# A helical minibinder against a DUF6869 protein

A tryptophan on a loop stood out at an otherwise largely helical site on the target, a DUF6869 domain-containing protein from Xanthomonadaceae.

Target sequence: MAIEERGIGEIAAAWIALHRLAEASPEREALFWAFCSAHELVLEDPEKAWEMIEEIRRLDGSDLILSNLAAGPLEDLLVAHGERFVDRIEATCRRDQQFRKVLGATWRNGMADALWAHIRAVAAPSW

Starting sequence of the 85-residue minibinder: QEVERYPGESDEEYEKRLEIHQARERLKAGLIEALRELKKDYPDLSFEERMKIMDKLAVELAKNEPGLTPVDVNRILNAVMYKYN

Computed backbone of the complex, before any changes:
């Protein structure tokens, strides 16, 4: 099976495994491709990045993973492409309390005032 | 990112939150500077190679910041790599 055929599911699983390895190790280093792939998706293919974020939180709803998801790919997606996703985020928050929780762990970072205000209006309290 | 006292918060609780905020800022600043030096001294490294070096460095710098959890450290590292890589 060719490496270039890695899908969203493979990236999501590897990303989760990476974040469950807190200590520096050869095993952790072997998973950095997933960090890099997730980052590149956020910048270059935001729709696939959204799918990846949805898959990650479907696969692992633990606080460890959800806080990293919020701090990493979700926040990065909002900073880079947030205007594109604001309506979808509001709709998702109305039907999905886990997503509201994840969104509550994002930081403003480089978001514009208007976008950040929208995010804070629909997100669960910061945690 | 100002650290304001919560209503009803004790001096001890506020002081602890301030200490954590300051620890985050120190780690962030250290990682930003280290990444700049890495790119200057070793400009041919790939993104993945820089990530490997910076991941190990974040663990080492975090030893000076015992109040930060692994989640805090990874969150700060991710932000630095996104914004400054």
């Amino acid at each position: 099976m060719a490496i270039e055929e890695r899908g969203i599911g493979e990236i999501a699983a590897a990303w989760i495994a990476l974040h469950r390895l807190a200590e520096a190790s050869p095993e952790r280093e072997a998973l950095f491709w997933a960090f890099c792939s997730a980052h590149e998706l956020v910048l270059e293919d935001p729709e696939k990045a959204w799918e990846m974020i949805e898959e990650i939180r479907r696969l692992d709803g633990s606080d460890l993973i959800l806080s990293n998801l919020a701090a990493g790919p979700l926040e990065d997606l909002l900073v880079a492409h947030g205007e594109r996703f604001v309506d979808r985020i509001e709709a998702t928050c109305r039907r999905d309390q886990q997503f509201r929780k994840v969104l509550g762990a994002t930081w403003r970072n480089g978001m514009a005032d208007a976008l950040w205000a929208h995010i804070r209006a629909v997100a669960a309290p910061s945690w | 990112q100002e650290v304001e006292r919560y209503p009803g918060e004790s001096d001890e609780e506020y002081e602890k939150r301030l200490e954590i905020h300051q620890a985050r800022e120190r780690l962030k600043a250290g990682l930003i500077e280290a990444l700049r030096e890495l790119k200057k001294d070793y400009p041919d490294l790939s993104f993945e190679e820089r990530m490997k070096i910076m991941d190990k460095l974040a663990v080492e710098l975090a030893k000076n910041e015992p109040g930060l959890t692994p989640v805090d450290v990874n969150r700060i590292l991710n932000a630095v790599m996104y914004k400054y890589n």

Every structure and binding outcome here came from computation, not experiment. Each variant carried mutations in the binder and was compared with the parent, the best design up to that point.

## Helix 3 near target Asp76

Lys83Arg altered a residue that rested against target Asn109. The modeled complex suggested no real change in binding. The arginine only grazed target Asp76 and Asn109, and it was not kept.

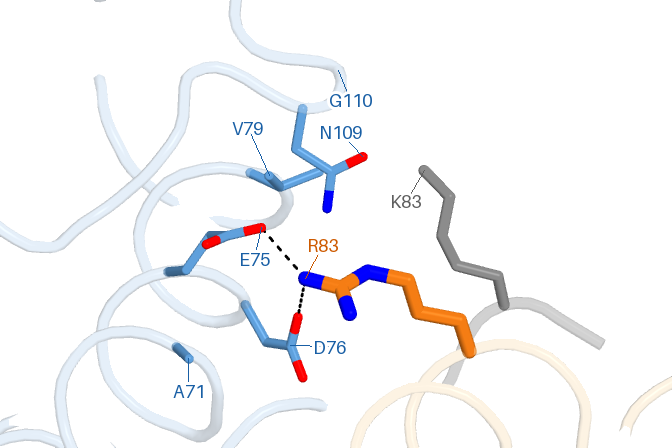
Lys83Arg near target Asp76 and Asn109, with the old side chain gray, the new one orange and target residues blue. Only one of the repeated predictions is pictured each time, with dashes for its possible hydrogen bonds; only those that persist from model to model count as bonds in the text.

Asn78Asp put a charge on a residue lying against target Phe35. Binding was expected to persist about unchanged, so Asn78 stayed. The aspartate still touched Phe35 but sat near the like charge of target Asp76, a cost that new contacts elsewhere may have offset.

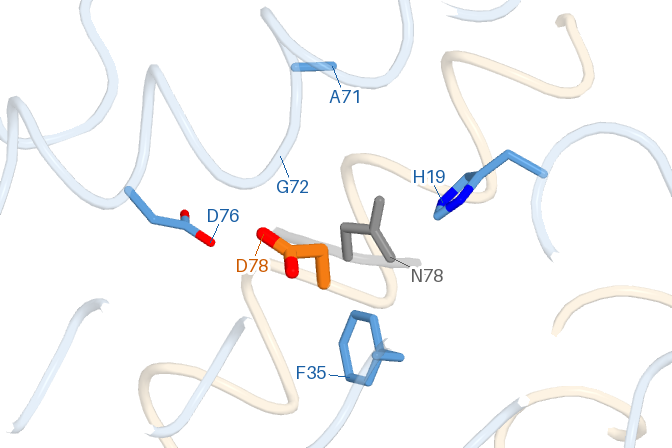
Asn78Asp among target Phe35, Gly72 and Asp76.

## Along helix 2

Val59Arg replaced a residue with no steady target contact. Predicted affinity was gained, and this variant became the parent. Arg59 lay near target Arg28, a like-charge pairing that could hardly explain the gain. The pose shifted, however, bringing binder Met51 onto target Cys36, Val71 onto target Ser67, and Asn74 into a hydrogen bond with target Asn68. The benefit may have come from that reseating.

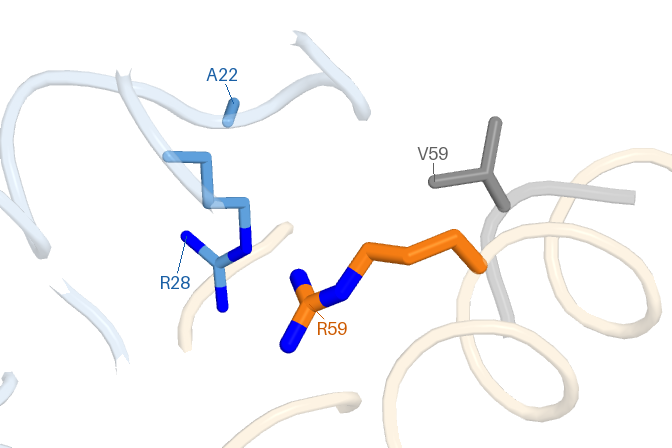
Val59Arg beside target Ala22 and Arg28.

Phe47Trp enlarged a ring that touched target Cys36 and His39. This variant was predicted to bind less strongly and was discarded. Tryptophan found no new partners, while binder Tyr82 lost touch with target Asp76, hinting that the extra bulk disturbed the fit.

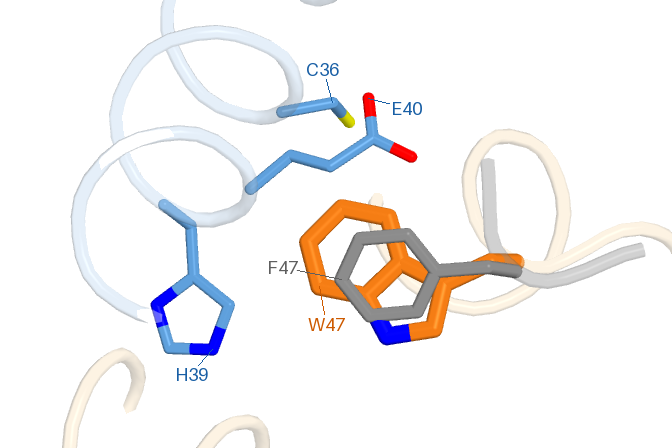
Phe47Trp beside target Cys36, His39 and Glu40.

Arg59Tyr removed the positive charge next to target Arg28. The predicted grip loosened, and Arg59 stayed. Tyrosine lay against target Ala22 and Arg28, so the contacts gave no clear reason for the loss.

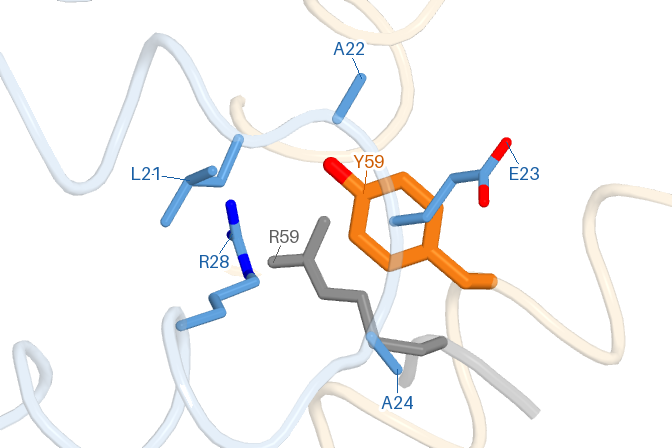
Arg59Tyr near target Ala22, Glu23 and Arg28.

Arg59Leu placed an aliphatic side chain at the same spot near target Arg28. Computed binding deteriorated sharply, and the mutation was dropped. Leucine made no steady contact, and both binder Met51's contact with target Cys36 and binder Asn78's hydrogen bond to target Asp76 disappeared. With valine, tyrosine and leucine all behind arginine, the position seemed to prefer a long, polar side chain.

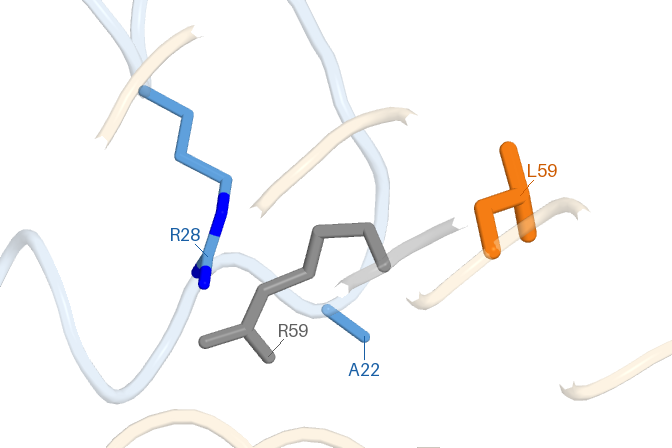
Arg59Leu near target Ala22 and Arg28.

Phe47His put a smaller, polar ring in place of the one touching target Cys36 and His39. The model suggested tighter binding, making this the new parent. His47 hydrogen-bonded to target His39, which binder Met51 now also reached, although binder Glu48 approached the like charge of target Glu40. Taken with the tryptophan result, this pointed to a preference for a compact ring able to hydrogen-bond.

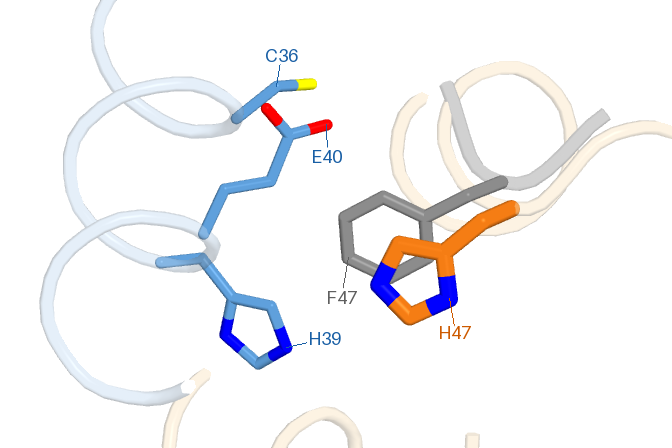
Phe47His beside target Cys36, His39 and Glu40.

Asp55Ser shortened a residue that formed a salt bridge with target Arg28 and touched target Phe32. Binding was expected to weaken greatly, so Asp55 was retained. Serine still met Phe32, but the bridge was gone and binder Pro70 left target Ala22. Lost charge, lost reach or both could have been responsible.

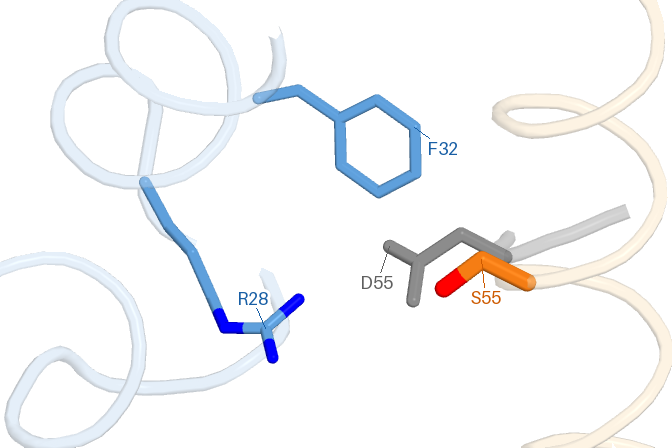
Asp55Ser beside target Arg28 and Phe32.

## Around target Ser67 and Arg28

Val71Ala trimmed a side chain nestled against target Ser67 and Asn68. Much predicted affinity was lost, and the variant was rejected. Alanine made no steady contact, the pose shifted, and binder Asn74 lost its hydrogen bond to Asn68. Valine's branched side chain probably helped seat helix 3.

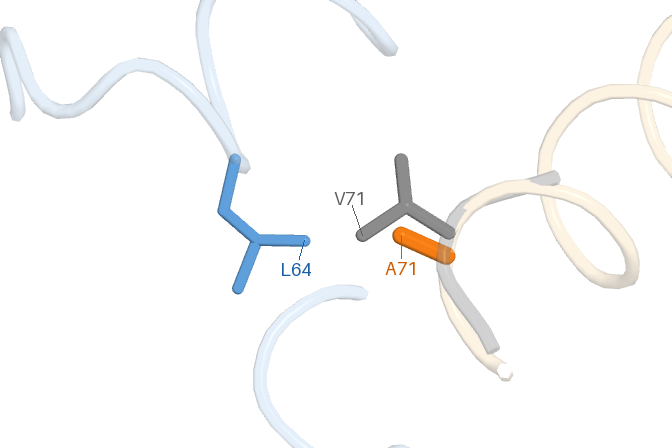
Val71Ala near target Leu64, with the old binder laid onto the new pose.

Arg59Tyr was then tried in the His47 parent, again replacing the arginine near target Arg28. This variant was predicted to bind far less strongly and was not kept. Tyrosine touched target Ala22, Glu23 and Arg28, a reminder that more contact need not mean better predicted binding.

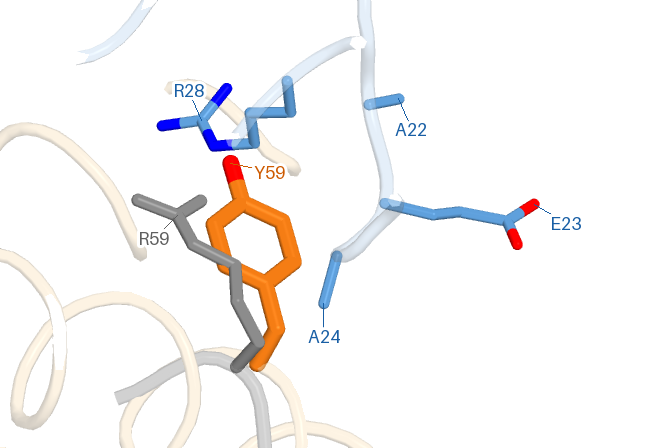
Arg59Tyr among target Ala22, Glu23, Ala24 and Arg28.

## Positions on helices 3 and 1

Ala79Glu added a charge where there had been no steady target contact. The modeled grip neither tightened nor loosened appreciably, and Ala79 remained. Glutamate just brushed target Asn109, and a new hydrogen bond from binder Lys83 to Asn109 brought no evident benefit.

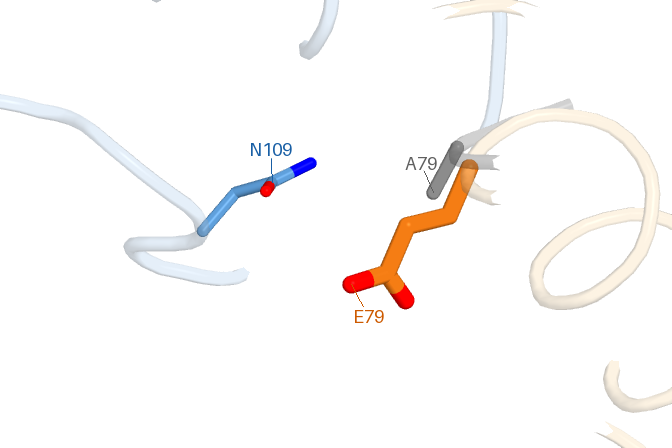
Ala79Glu near target Asn109.

Ile20Thr changed a helix 1 residue that also lacked steady target contact. Computed binding held about steady, leaving the parent in place. Threonine stayed clear of the target too, which probably explained the indifference.

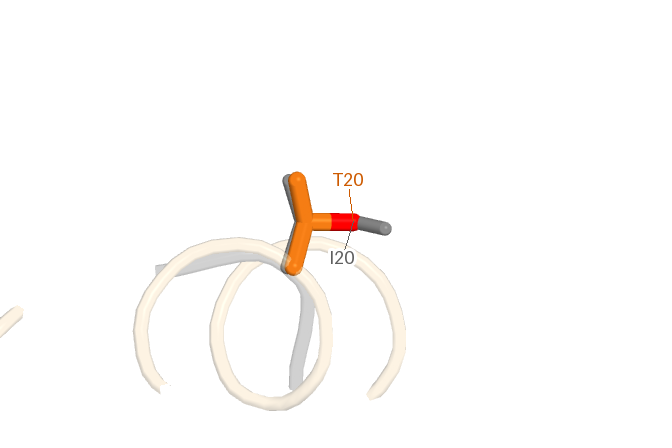
Ile20Thr, with no target residue close enough to draw.

## Facing target Phe32 and His39

Lys52Arg/Tyr82Leu changed a lysine lying on target Phe32 and a tyrosine touching target His39, Leu43, Val79 and Ala80. The modeled complex suggested tighter binding, and both mutations were carried forward. Arg52 kept Phe32 and added a salt bridge and a backbone hydrogen bond to target Glu29. Leu82 fitted against target His39, Leu43, Asp76 and Val79, while binder Leu77 reached target Phe35. Arginine's several hydrogen-bond donors and leucine's fit to a partly hydrophobic patch were both plausible causes, but neither mutation was tested alone.

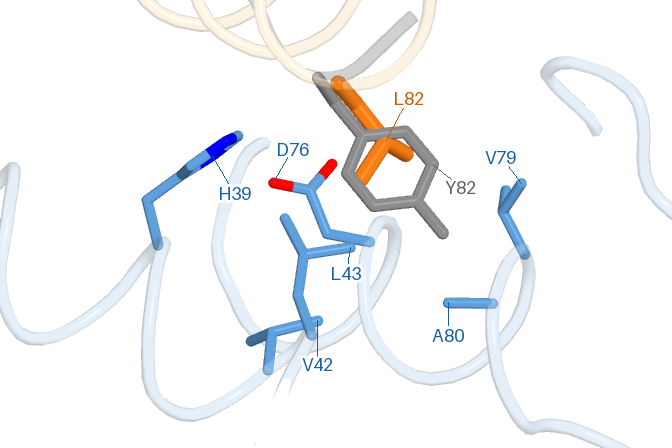
Tyr82Leu among target His39, Leu43, Asp76 and Val79.

## From target Trp107 to Arg28

Lys83Arg was revisited in the new parent, where the lysine had no steady target contact. Binding was expected to stay about the same, and the mutation was not adopted. Arginine found no partner either.

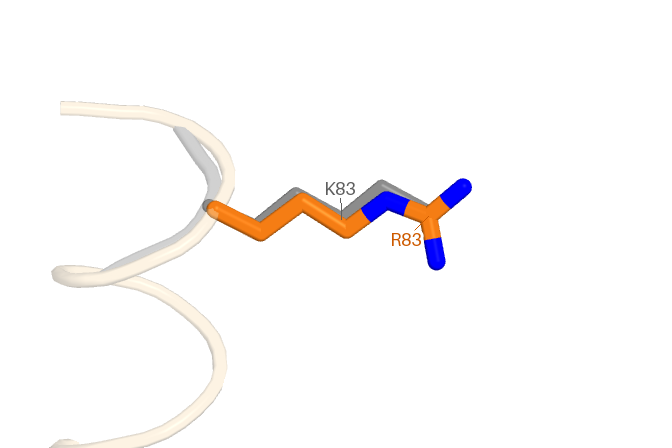
Lys83Arg, with no target residue close enough to draw.

Arg24Tyr replaced a helix 1 residue resting on target Trp107. Predicted affinity was neither clearly gained nor lost, so Arg24 stayed. Tyrosine kept that contact, suggesting that either flat group could lie against the indole. Elsewhere, binder Arg59 formed a salt bridge with target Glu23, a possible clue to the preference for arginine there.

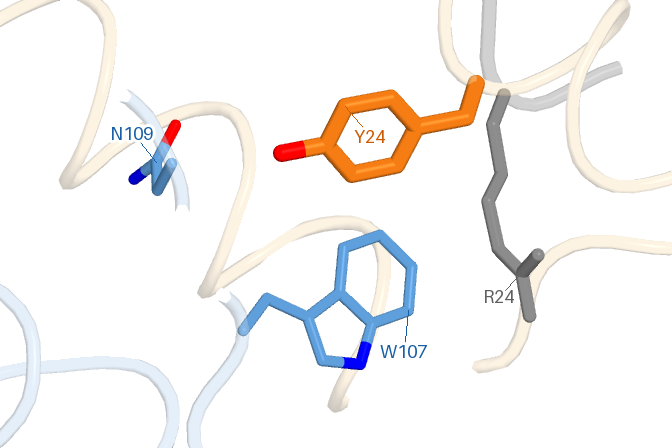
Arg24Tyr beside target Trp107 and Asn109.

Arg36Lys/Asp55Asn combined a change at a residue without steady target contact with one at the aspartate that bridged to target Arg28 and touched target Phe32. This variant was predicted to bind about as strongly, and the parent stood. Lys36 made no steady contact, and Asn55 kept Phe32 but lost the bridge. The earlier serine result therefore might not have reflected charge alone. Asparagine preserved aspartate's size, and a salt bridge from binder Arg59 to target Glu23 may also have compensated.

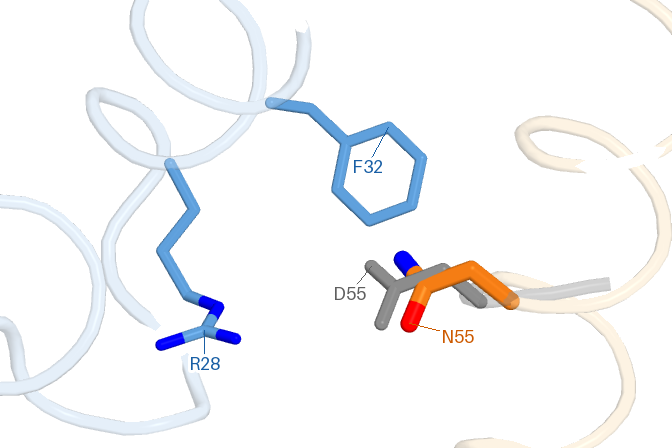
Asp55Asn beside target Arg28 and Phe32.

Arg75Ser/Leu77Lys altered a leucine on target Phe35 and an arginine with several partners. Arg75 lay against target Ala71 and Trp107, formed a salt bridge with target Glu75 and hydrogen-bonded to the backbone of target Ala105. The predicted grip loosened markedly, and neither mutation was kept. Ser75 made only glancing contacts, while Lys77 still touched Phe35 but brought its charge near target Arg28. Either change, or both, could have caused the loss.

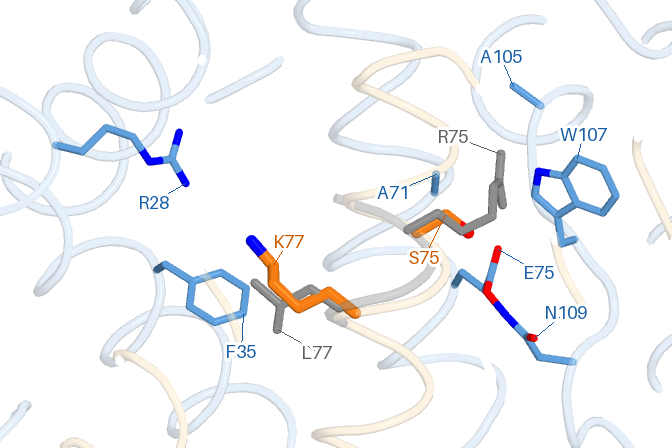
Arg75Ser/Leu77Lys among target Arg28, Phe35, Ala71, Glu75, Ala105 and Trp107.

## What the target wants

The best design carried Phe47His/Lys52Arg/Val59Arg/Tyr82Leu. Its predicted binding was far better than that of the start, and its interface was modeled with confidence.

Final sequence: QEVERYPGESDEEYEKRLEIHQARERLKAGLIEALRELKKDYPDLSHEERMRIMDKLARELAKNEPGLTPVDVNRILNAVMLKYN

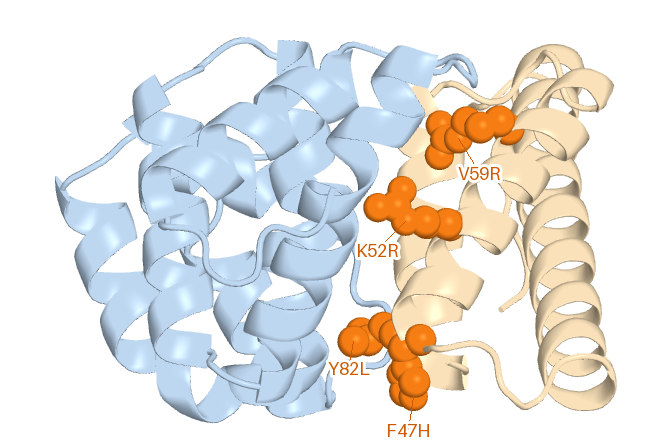
The final complex, with the target pale blue, the binder pale orange and side chains that differ from the start as orange spheres.

The predictions favored a hydrophobic center with polar contacts around it. Binder Met51 covered target Phe32, Phe35, Cys36 and His39, Leu77 lay on target Phe35, and Leu82 met target Leu43 and Val79. Nearby, binder Arg52 and Lys56 paired with target Glu29, Asp55 with target Arg28, and Arg75 with target Glu75 beside Trp107. Of these binder residues, only Asp55 was mutated alone, and that position seemed to need aspartate or a polar residue of similar size.

The models also preferred valine to alanine at binder position 71 and arginine at 59, despite the neighboring positive charge. At 47 they favored histidine, although its hydrogen bond was not among the final contacts. Binder positions 20, 24, 78, 79 and 83 tolerated the substitutions tried. The changes to avoid, by these predictions, were tryptophan at 47, hydrophobic or aromatic residues at 59, very short side chains at 55 and 71, and the combination of serine at 75 with lysine at 77.